Tuning an antibody against a Clostridium transglycosylase

The target is a transglycosylase from Clostridium, possibly just one domain of it: MKVYCDKCNKEFEINLLVEKVKGDVRRVYFKCPGCNTKYTSYYLNNKIEQRQLKMQKLMSNSAKLYVGSEKYLKNIEKLKNLTEENRVDMKRLKEMFGE

The starting antibody Fv, numbered sequentially along each chain, is: VH: QVQLQESGPGLVAPSQSLSITCTVSGFIDDDAVDNWVRQPPGKGLEWLGMILILDYTLYNSALKSRLSISKDNSKSQVFLKMNSLHTDDTARYYCARIDLEGKDYWGQGTTVTVSS VL: DIVLTQSPASLSASVGETVTITCRASGNIDNYLAWYQQKQGKSPQLLVYYANNLADGVPSRFSGSGSGTQYSLKINSLQPDDFGSYYCQHVPGVKTFGGGTKLEIK

All the complexes here are modeled, so the structures and binding outcomes are predictions, not measurements.

Step 1 pairs heavy-chain I98Y in CDR-H3 with light-chain N31L in CDR-L1. Per the model, the pair probably lowers affinity for the target. Heavy-chain I98 rests against V67 in a target loop, while light-chain N31 only grazes the target's Y66. The mutant has no reliable pose to inspect. A tyrosine may be too bulky beside the valine, but either mutation could be responsible. The starting design remains the running best.

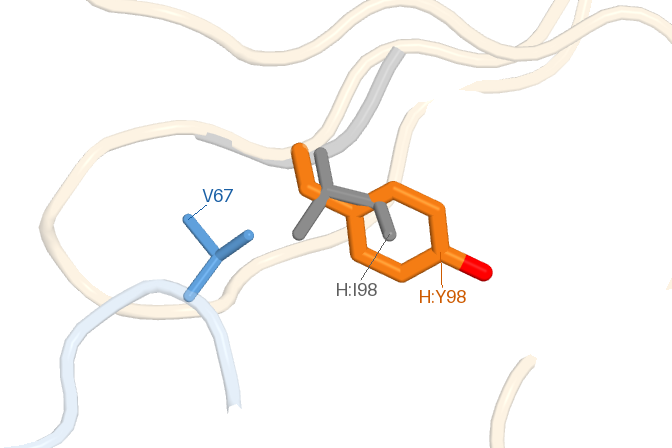
Heavy-chain I98Y beside target V67, with the old side chain in gray, the new one in orange and target residues in blue. These views use one predicted model apiece and draw its polar contacts as dashes; a bond that most other predictions lack is treated as absent in the text.

Step 2 combines heavy-chain V33Y in CDR-H1 with light-chain Y32L. Predicted binding is greatly diminished. Both original residues lean on that same target loop, heavy-chain V33 on V67 and light-chain Y32 on Y66. The model cannot place the mutant with confidence, so I can only infer that a large ring crowds the first site, that losing a ring weakens the second, or both.

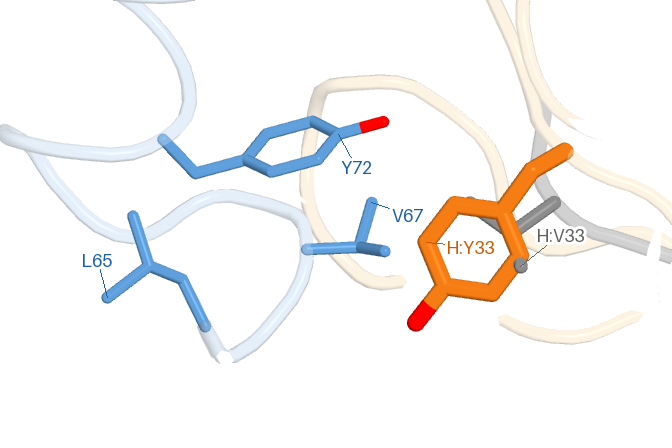
Heavy-chain V33Y with target L65, V67 and Y72.

Step 3 is light-chain G93M in CDR-L3. Where this mutation is made, predicted affinity falls sharply. The glycine's backbone hydrogen-bonds to the backbone of A63 in a target helix, and with methionine no dependable pose emerges. Glycine allows close approaches and backbone angles that other residues find difficult, so a side chain here may push the loop away or change its shape.

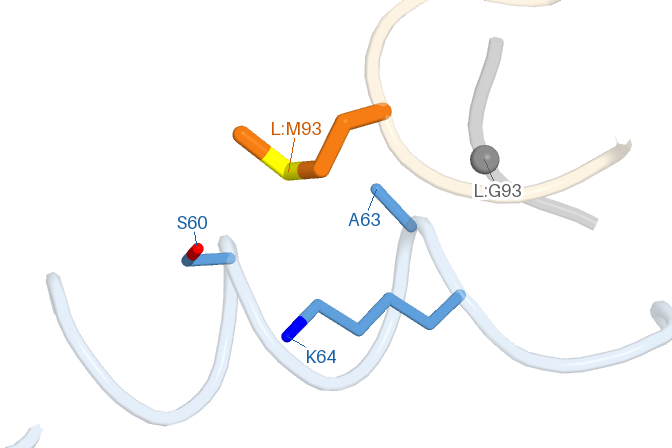
Light-chain G93M near target S60, A63 and K64.

Step 4 makes two mutations in CDR-H2, heavy-chain L54R and Y56L. As a variant of the running best, this is predicted to be a much weaker binder. Heavy-chain L54 sits against the target's M59 and L79, and Y56 lies across its M59, S60 and A63. The mutant's placement is uncertain. Putting a charge against hydrophobic residues and removing a broad ring could each be costly, and this step cannot separate them.

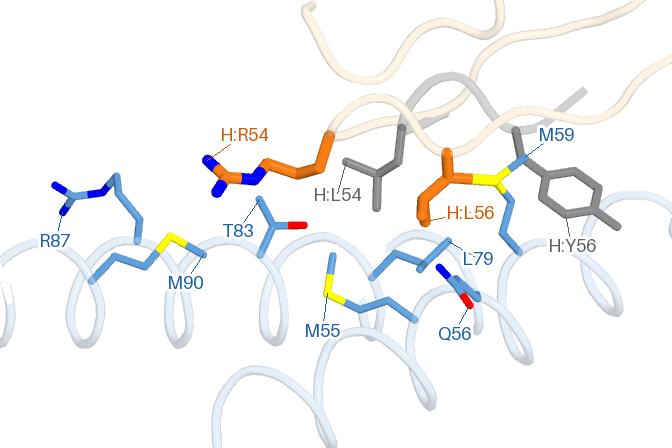
Heavy-chain Y56L and L54R, with target residues including Q56, M59, L79 and T83.

Step 5 tries heavy-chain L52F in CDR-H2 with heavy-chain D99E in CDR-H3. Here's my read on the prediction: probably a loss in affinity. Leucine at 52 touches only the target's A63, whereas phenylalanine also reaches S62, Y72 and I76. Meanwhile, position 99 goes from brushing the target's V67 to making no consistent contact. The contacts alone don't explain the loss. The ring may fit with strain, or the glutamate may unsettle its loop, but touching more residues is no guarantee of a better design.

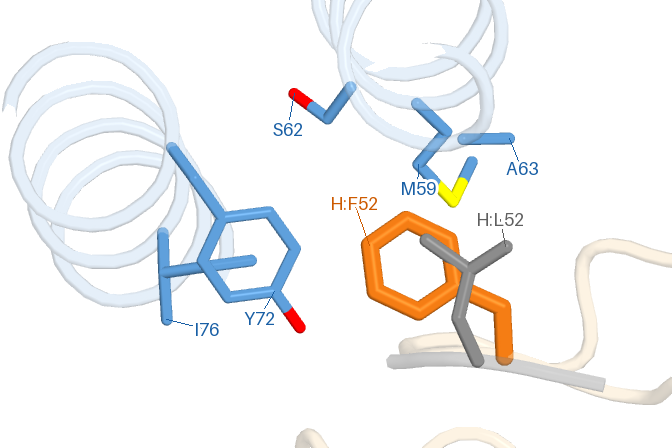
Heavy-chain L52F among target M59, S62, A63, Y72 and I76.

Step 6 is light-chain N31M alone. Under this mutation, the interface is expected to become neither stronger nor weaker. The asparagine hardly reaches the target's Y66, and the methionine finds no lasting partner. This position seems to lie at the edge of the site, where a hydrophobic side chain has little to bury itself against. The running best stays as it is.

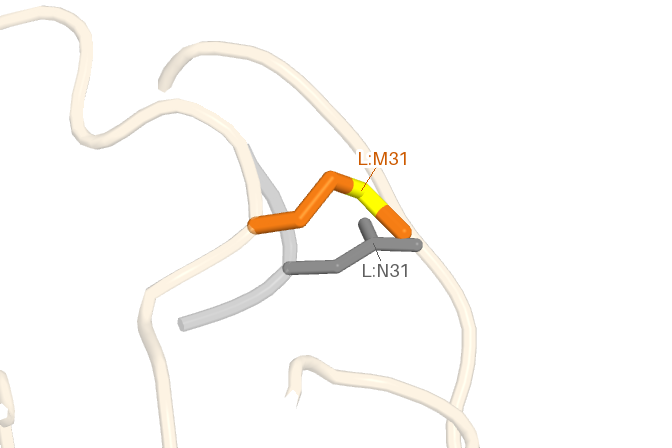
Light-chain N31M, with no target residue close enough to be drawn.

Step 7 is heavy-chain D31P in CDR-H1. Per the model, it probably reduces affinity. The aspartate contacts the target's I76 and forms a salt bridge with K80 on the same helix, while the proline variant yields no trustworthy pose. Proline removes the charge, but it also restricts the backbone and lacks an amide hydrogen, so the loss need not come from the salt bridge.

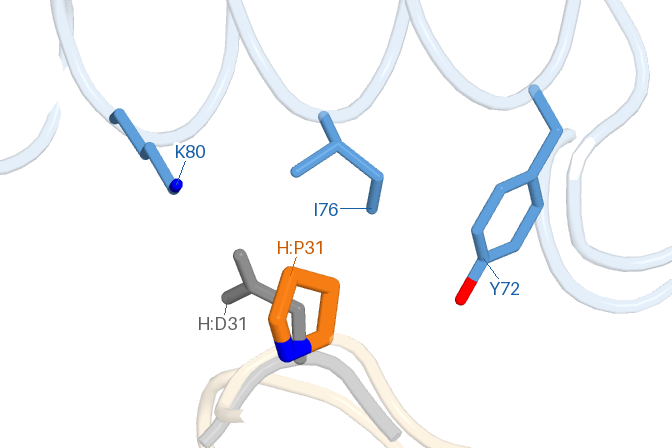
Heavy-chain D31P near target Y72, I76 and K80.

Step 8 joins light-chain V91I and G93A, both in CDR-L3. In this mutant, predicted binding is diminished. Light-chain V91 nestles against the target's Y66, and G93 makes the backbone hydrogen bond to A63. Each mutation adds just one carbon, yet the model no longer settles on a pose. Together with step 3, this suggests little spare room around position 93, though the isoleucine could share the blame.

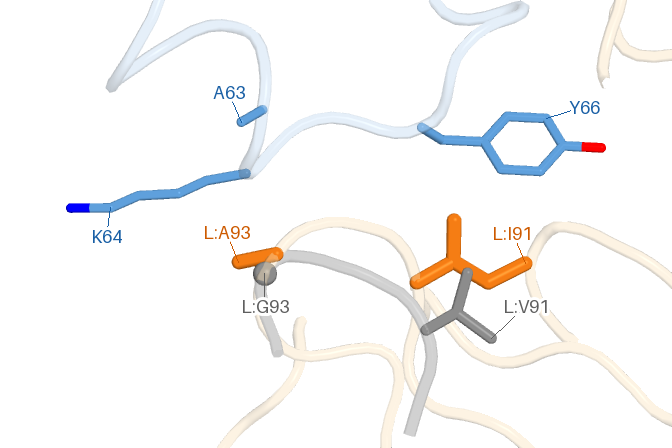
Light-chain G93A and V91I with target A63, K64 and Y66.

Step 9 is heavy-chain L100V in CDR-H3. Where valine goes in, the computed affinity slips. The leucine lies against Y72 and L73 on a target helix, and the variant cannot be placed reliably. Valine is still hydrophobic but is a carbon shorter, so it may not reach far enough to cover that patch.

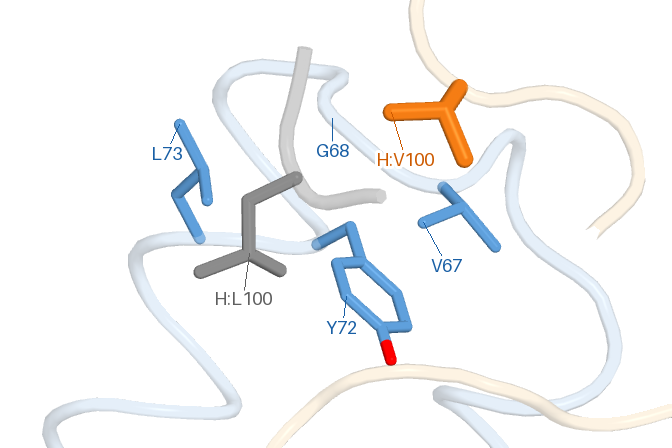
Heavy-chain L100V laid onto the earlier design's pose, with target V67, G68, Y72 and L73.

Step 10 combines heavy-chain L100P with light-chain Y50R in CDR-L2. This variant of the running best is predicted to bind far more weakly. Besides the leucine's hold on the target's Y72 and L73, it gives up a tyrosine that both presses against the target's Y66 and shares a hydrogen bond with it involving the backbone. With no credible new pose, a short, rigid proline and a charge replacing an aromatic ring are both plausible causes.

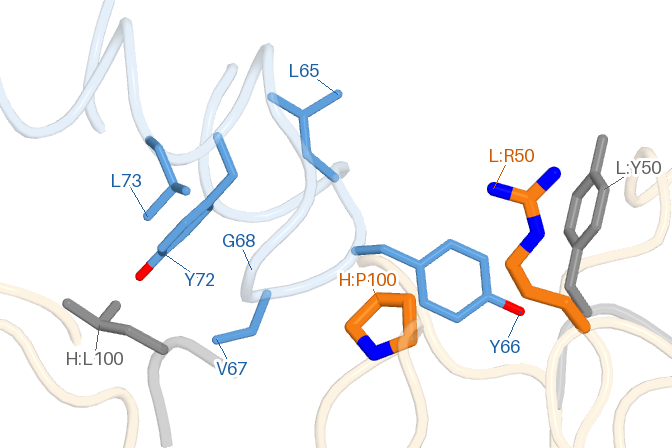
Heavy-chain L100P and light-chain Y50R laid onto the earlier design's pose, with target residues including Y66, V67, Y72 and L73.

Step 11 is light-chain P92G in CDR-L3. My read on the model: probably a gain in affinity. The proline sits against the target's K64, and the glycine scarcely touches it, so direct contact doesn't account for the gain. Perhaps a more flexible backbone lets the loop settle more comfortably against the end of the helix. P92G is carried forward in the new running best.

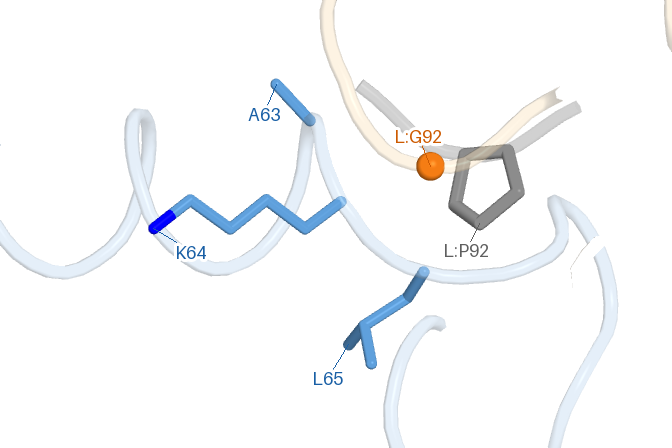
Light-chain P92G beside target A63, K64 and L65.

Step 12 makes heavy-chain L52M and L100I. Under these mutations, the interface is predicted to become stronger. Methionine at 52 keeps the target's A63 and adds S62. The leucine at 100 touches only the target's L73 in the running best, while isoleucine spans Y72, L73 and I76. Heavy-chain I53 also picks up the target's L79.

A flexible methionine may follow the helix surface well, and isoleucine retains the size that valine gives up in step 9. Neither mutation can take the credit alone, and both join the running best.

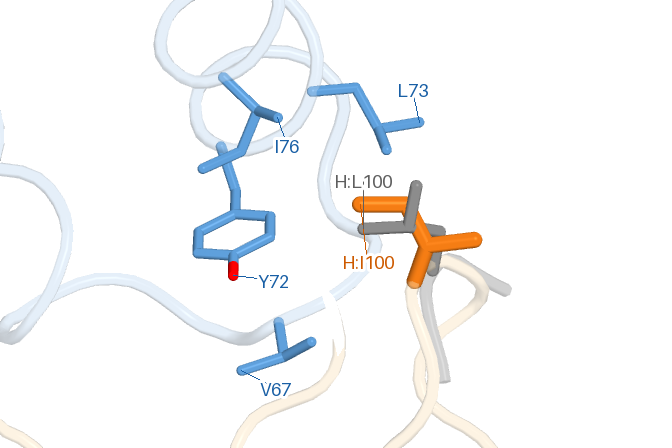
Heavy-chain L100I with target V67, Y72, L73 and I76.

Step 13 pairs the reversion heavy-chain M52L with light-chain G92K. Per the model, this probably lowers affinity by a lot. Position 52 drops back to touching only the target's A63, and heavy-chain I53 loses the target's L79. The new lysine lies against the target's K64, bringing two positive side chains together while giving up glycine's flexibility. That looks unfavorable, but the reversion may contribute too. The running best keeps its methionine and glycine.

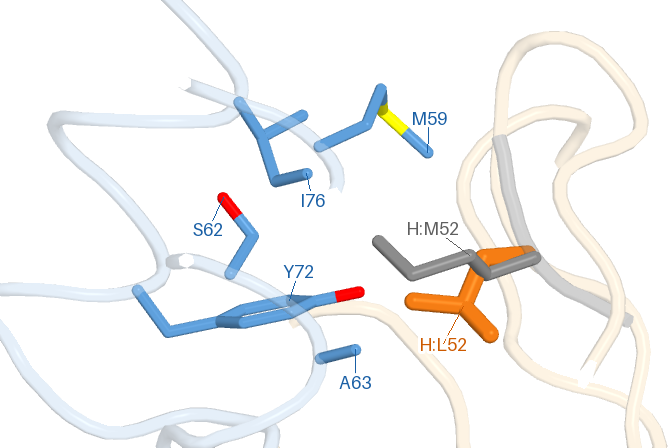
Heavy-chain M52L among target M59, S62, A63, Y72 and I76.

Step 14 combines heavy-chain D31I and I98L. In this mutant, predicted binding is enhanced. Position 31 gives up the target's I76 and the salt bridge to K80. The isoleucine instead lies against Y72 and L73, with a hydrogen bond to Y72 involving the backbone. Leucine at 98 has only a glancing contact with the target's V67, but neighboring heavy-chain D99 now forms a backbone-to-backbone hydrogen bond with it.

The changes spread further. Heavy-chain D30 comes against the target's K80 and heavy-chain V33 reaches its Y72, while heavy-chain M52, Y56 and I100 let go of target S62, A63 and L73, respectively. I infer that the interface reseats, with hydrophobic contact and new hydrogen bonds outweighing the losses. The salt bridge is dispensable in this combination, which hints that proline's rigidity matters in step 7. Both mutations enter the running best, their separate shares unknown.

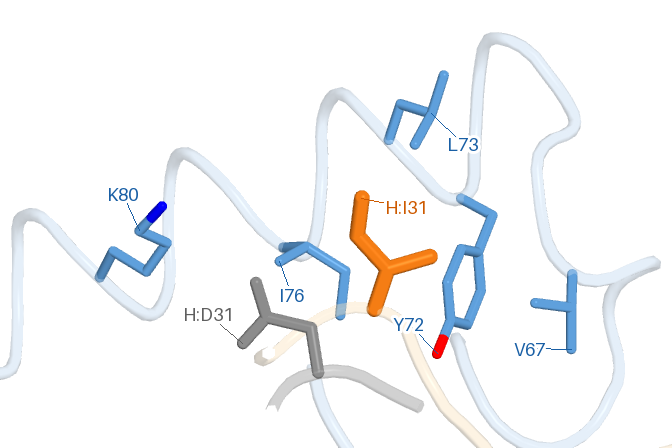
Heavy-chain D31I with target V67, Y72, L73, I76 and K80.

Step 15 is heavy-chain Y56V. Where this mutation is made, modeled affinity drops steeply. The tyrosine covers the target's M59 and S60, while valine reaches only M59. Heavy-chain M52 regains the target's S62 and heavy-chain I53 touches its K80, but CDR-H1 suffers: D30, I31 and V33 lose target K80, L73 and Y72, respectively. The broad ring seems to help position the whole heavy chain, which would also fit the loss with leucine in step 4.

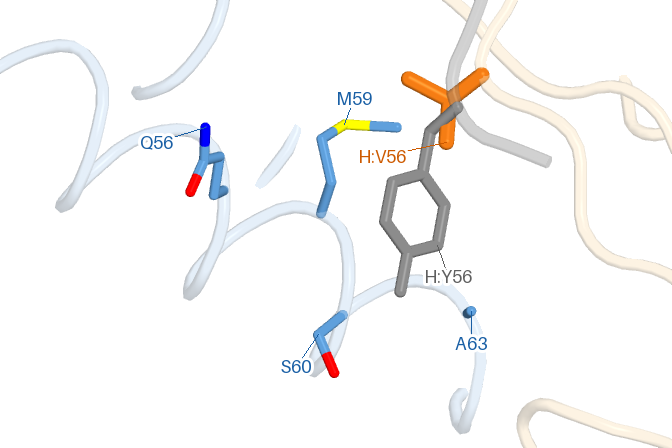
Heavy-chain Y56V beside target Q56, M59, S60 and A63.

Step 16 tries heavy-chain Y56P with heavy-chain D99I. As a variant of the running best, it is expected to be a far weaker binder. The tyrosine's cover over the target's M59 and S60 is removed, and the residue whose backbone bonds to the target's V67 is replaced. No convincing pose results. Step 15 suggests that losing the ring could be enough, though isoleucine might also reshape CDR-H3.

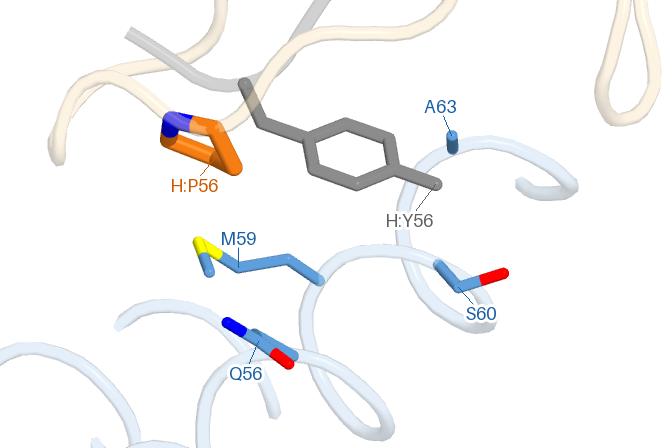
Heavy-chain Y56P with target Q56, M59, S60 and A63.

The best design overall is the one from step 14, carrying heavy-chain D31I, L52M, I98L and L100I and light-chain P92G. It is predicted to bind far better than the start, with moderate confidence in its modeled interface: VH: QVQLQESGPGLVAPSQSLSITCTVSGFIDDIAVDNWVRQPPGKGLEWLGMIMILDYTLYNSALKSRLSISKDNSKSQVFLKMNSLHTDDTARYYCARLDIEGKDYWGQGTTVTVSS VL: DIVLTQSPASLSASVGETVTITCRASGNIDNYLAWYQQKQGKSPQLLVYYANNLADGVPSRFSGSGSGTQYSLKINSLQPDDFGSYYCQHVGGVKTFGGGTKLEIK

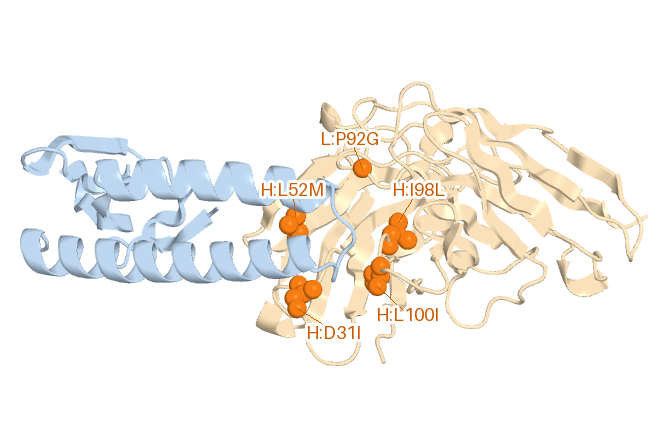
The whole final complex, with the target in pale blue, the binder in pale orange and the side chains that differ from the start as orange spheres.

For this target, the predictions favor a largely hydrophobic grip on two helices and the loop between them. In that loop, the target's Y66 is surrounded by light-chain Y32, Y49, Y50 and V91 and heavy-chain E101, and the aromatic rings there look worth keeping. The target's V67 takes modest aliphatic side chains, heavy-chain V33 and I100, plus a backbone hydrogen bond from heavy-chain D99.

On the helices, the predictions favor tyrosine at heavy-chain 56 over the target's M59 and S60. Heavy-chain M50 and M52 cover the target's A63, heavy-chain I53 and L54 meet its M59, and I53 also reaches I76 and L79. The best design puts isoleucine at heavy-chain 31 against the target's Y72 and L73 and leucine at heavy-chain 98, though these are only tested together. Light-chain 92 and 93 do best as glycines.

The clearest things to avoid, by these predictions, are shrinking heavy-chain 56 or 100, putting proline at heavy-chain 31 and adding bulk at light-chain 93. Paired mutations also argue, less directly, against large rings at heavy-chain 33, 52 and 98, and against positive charges at heavy-chain 54 and light-chain 50 and 92.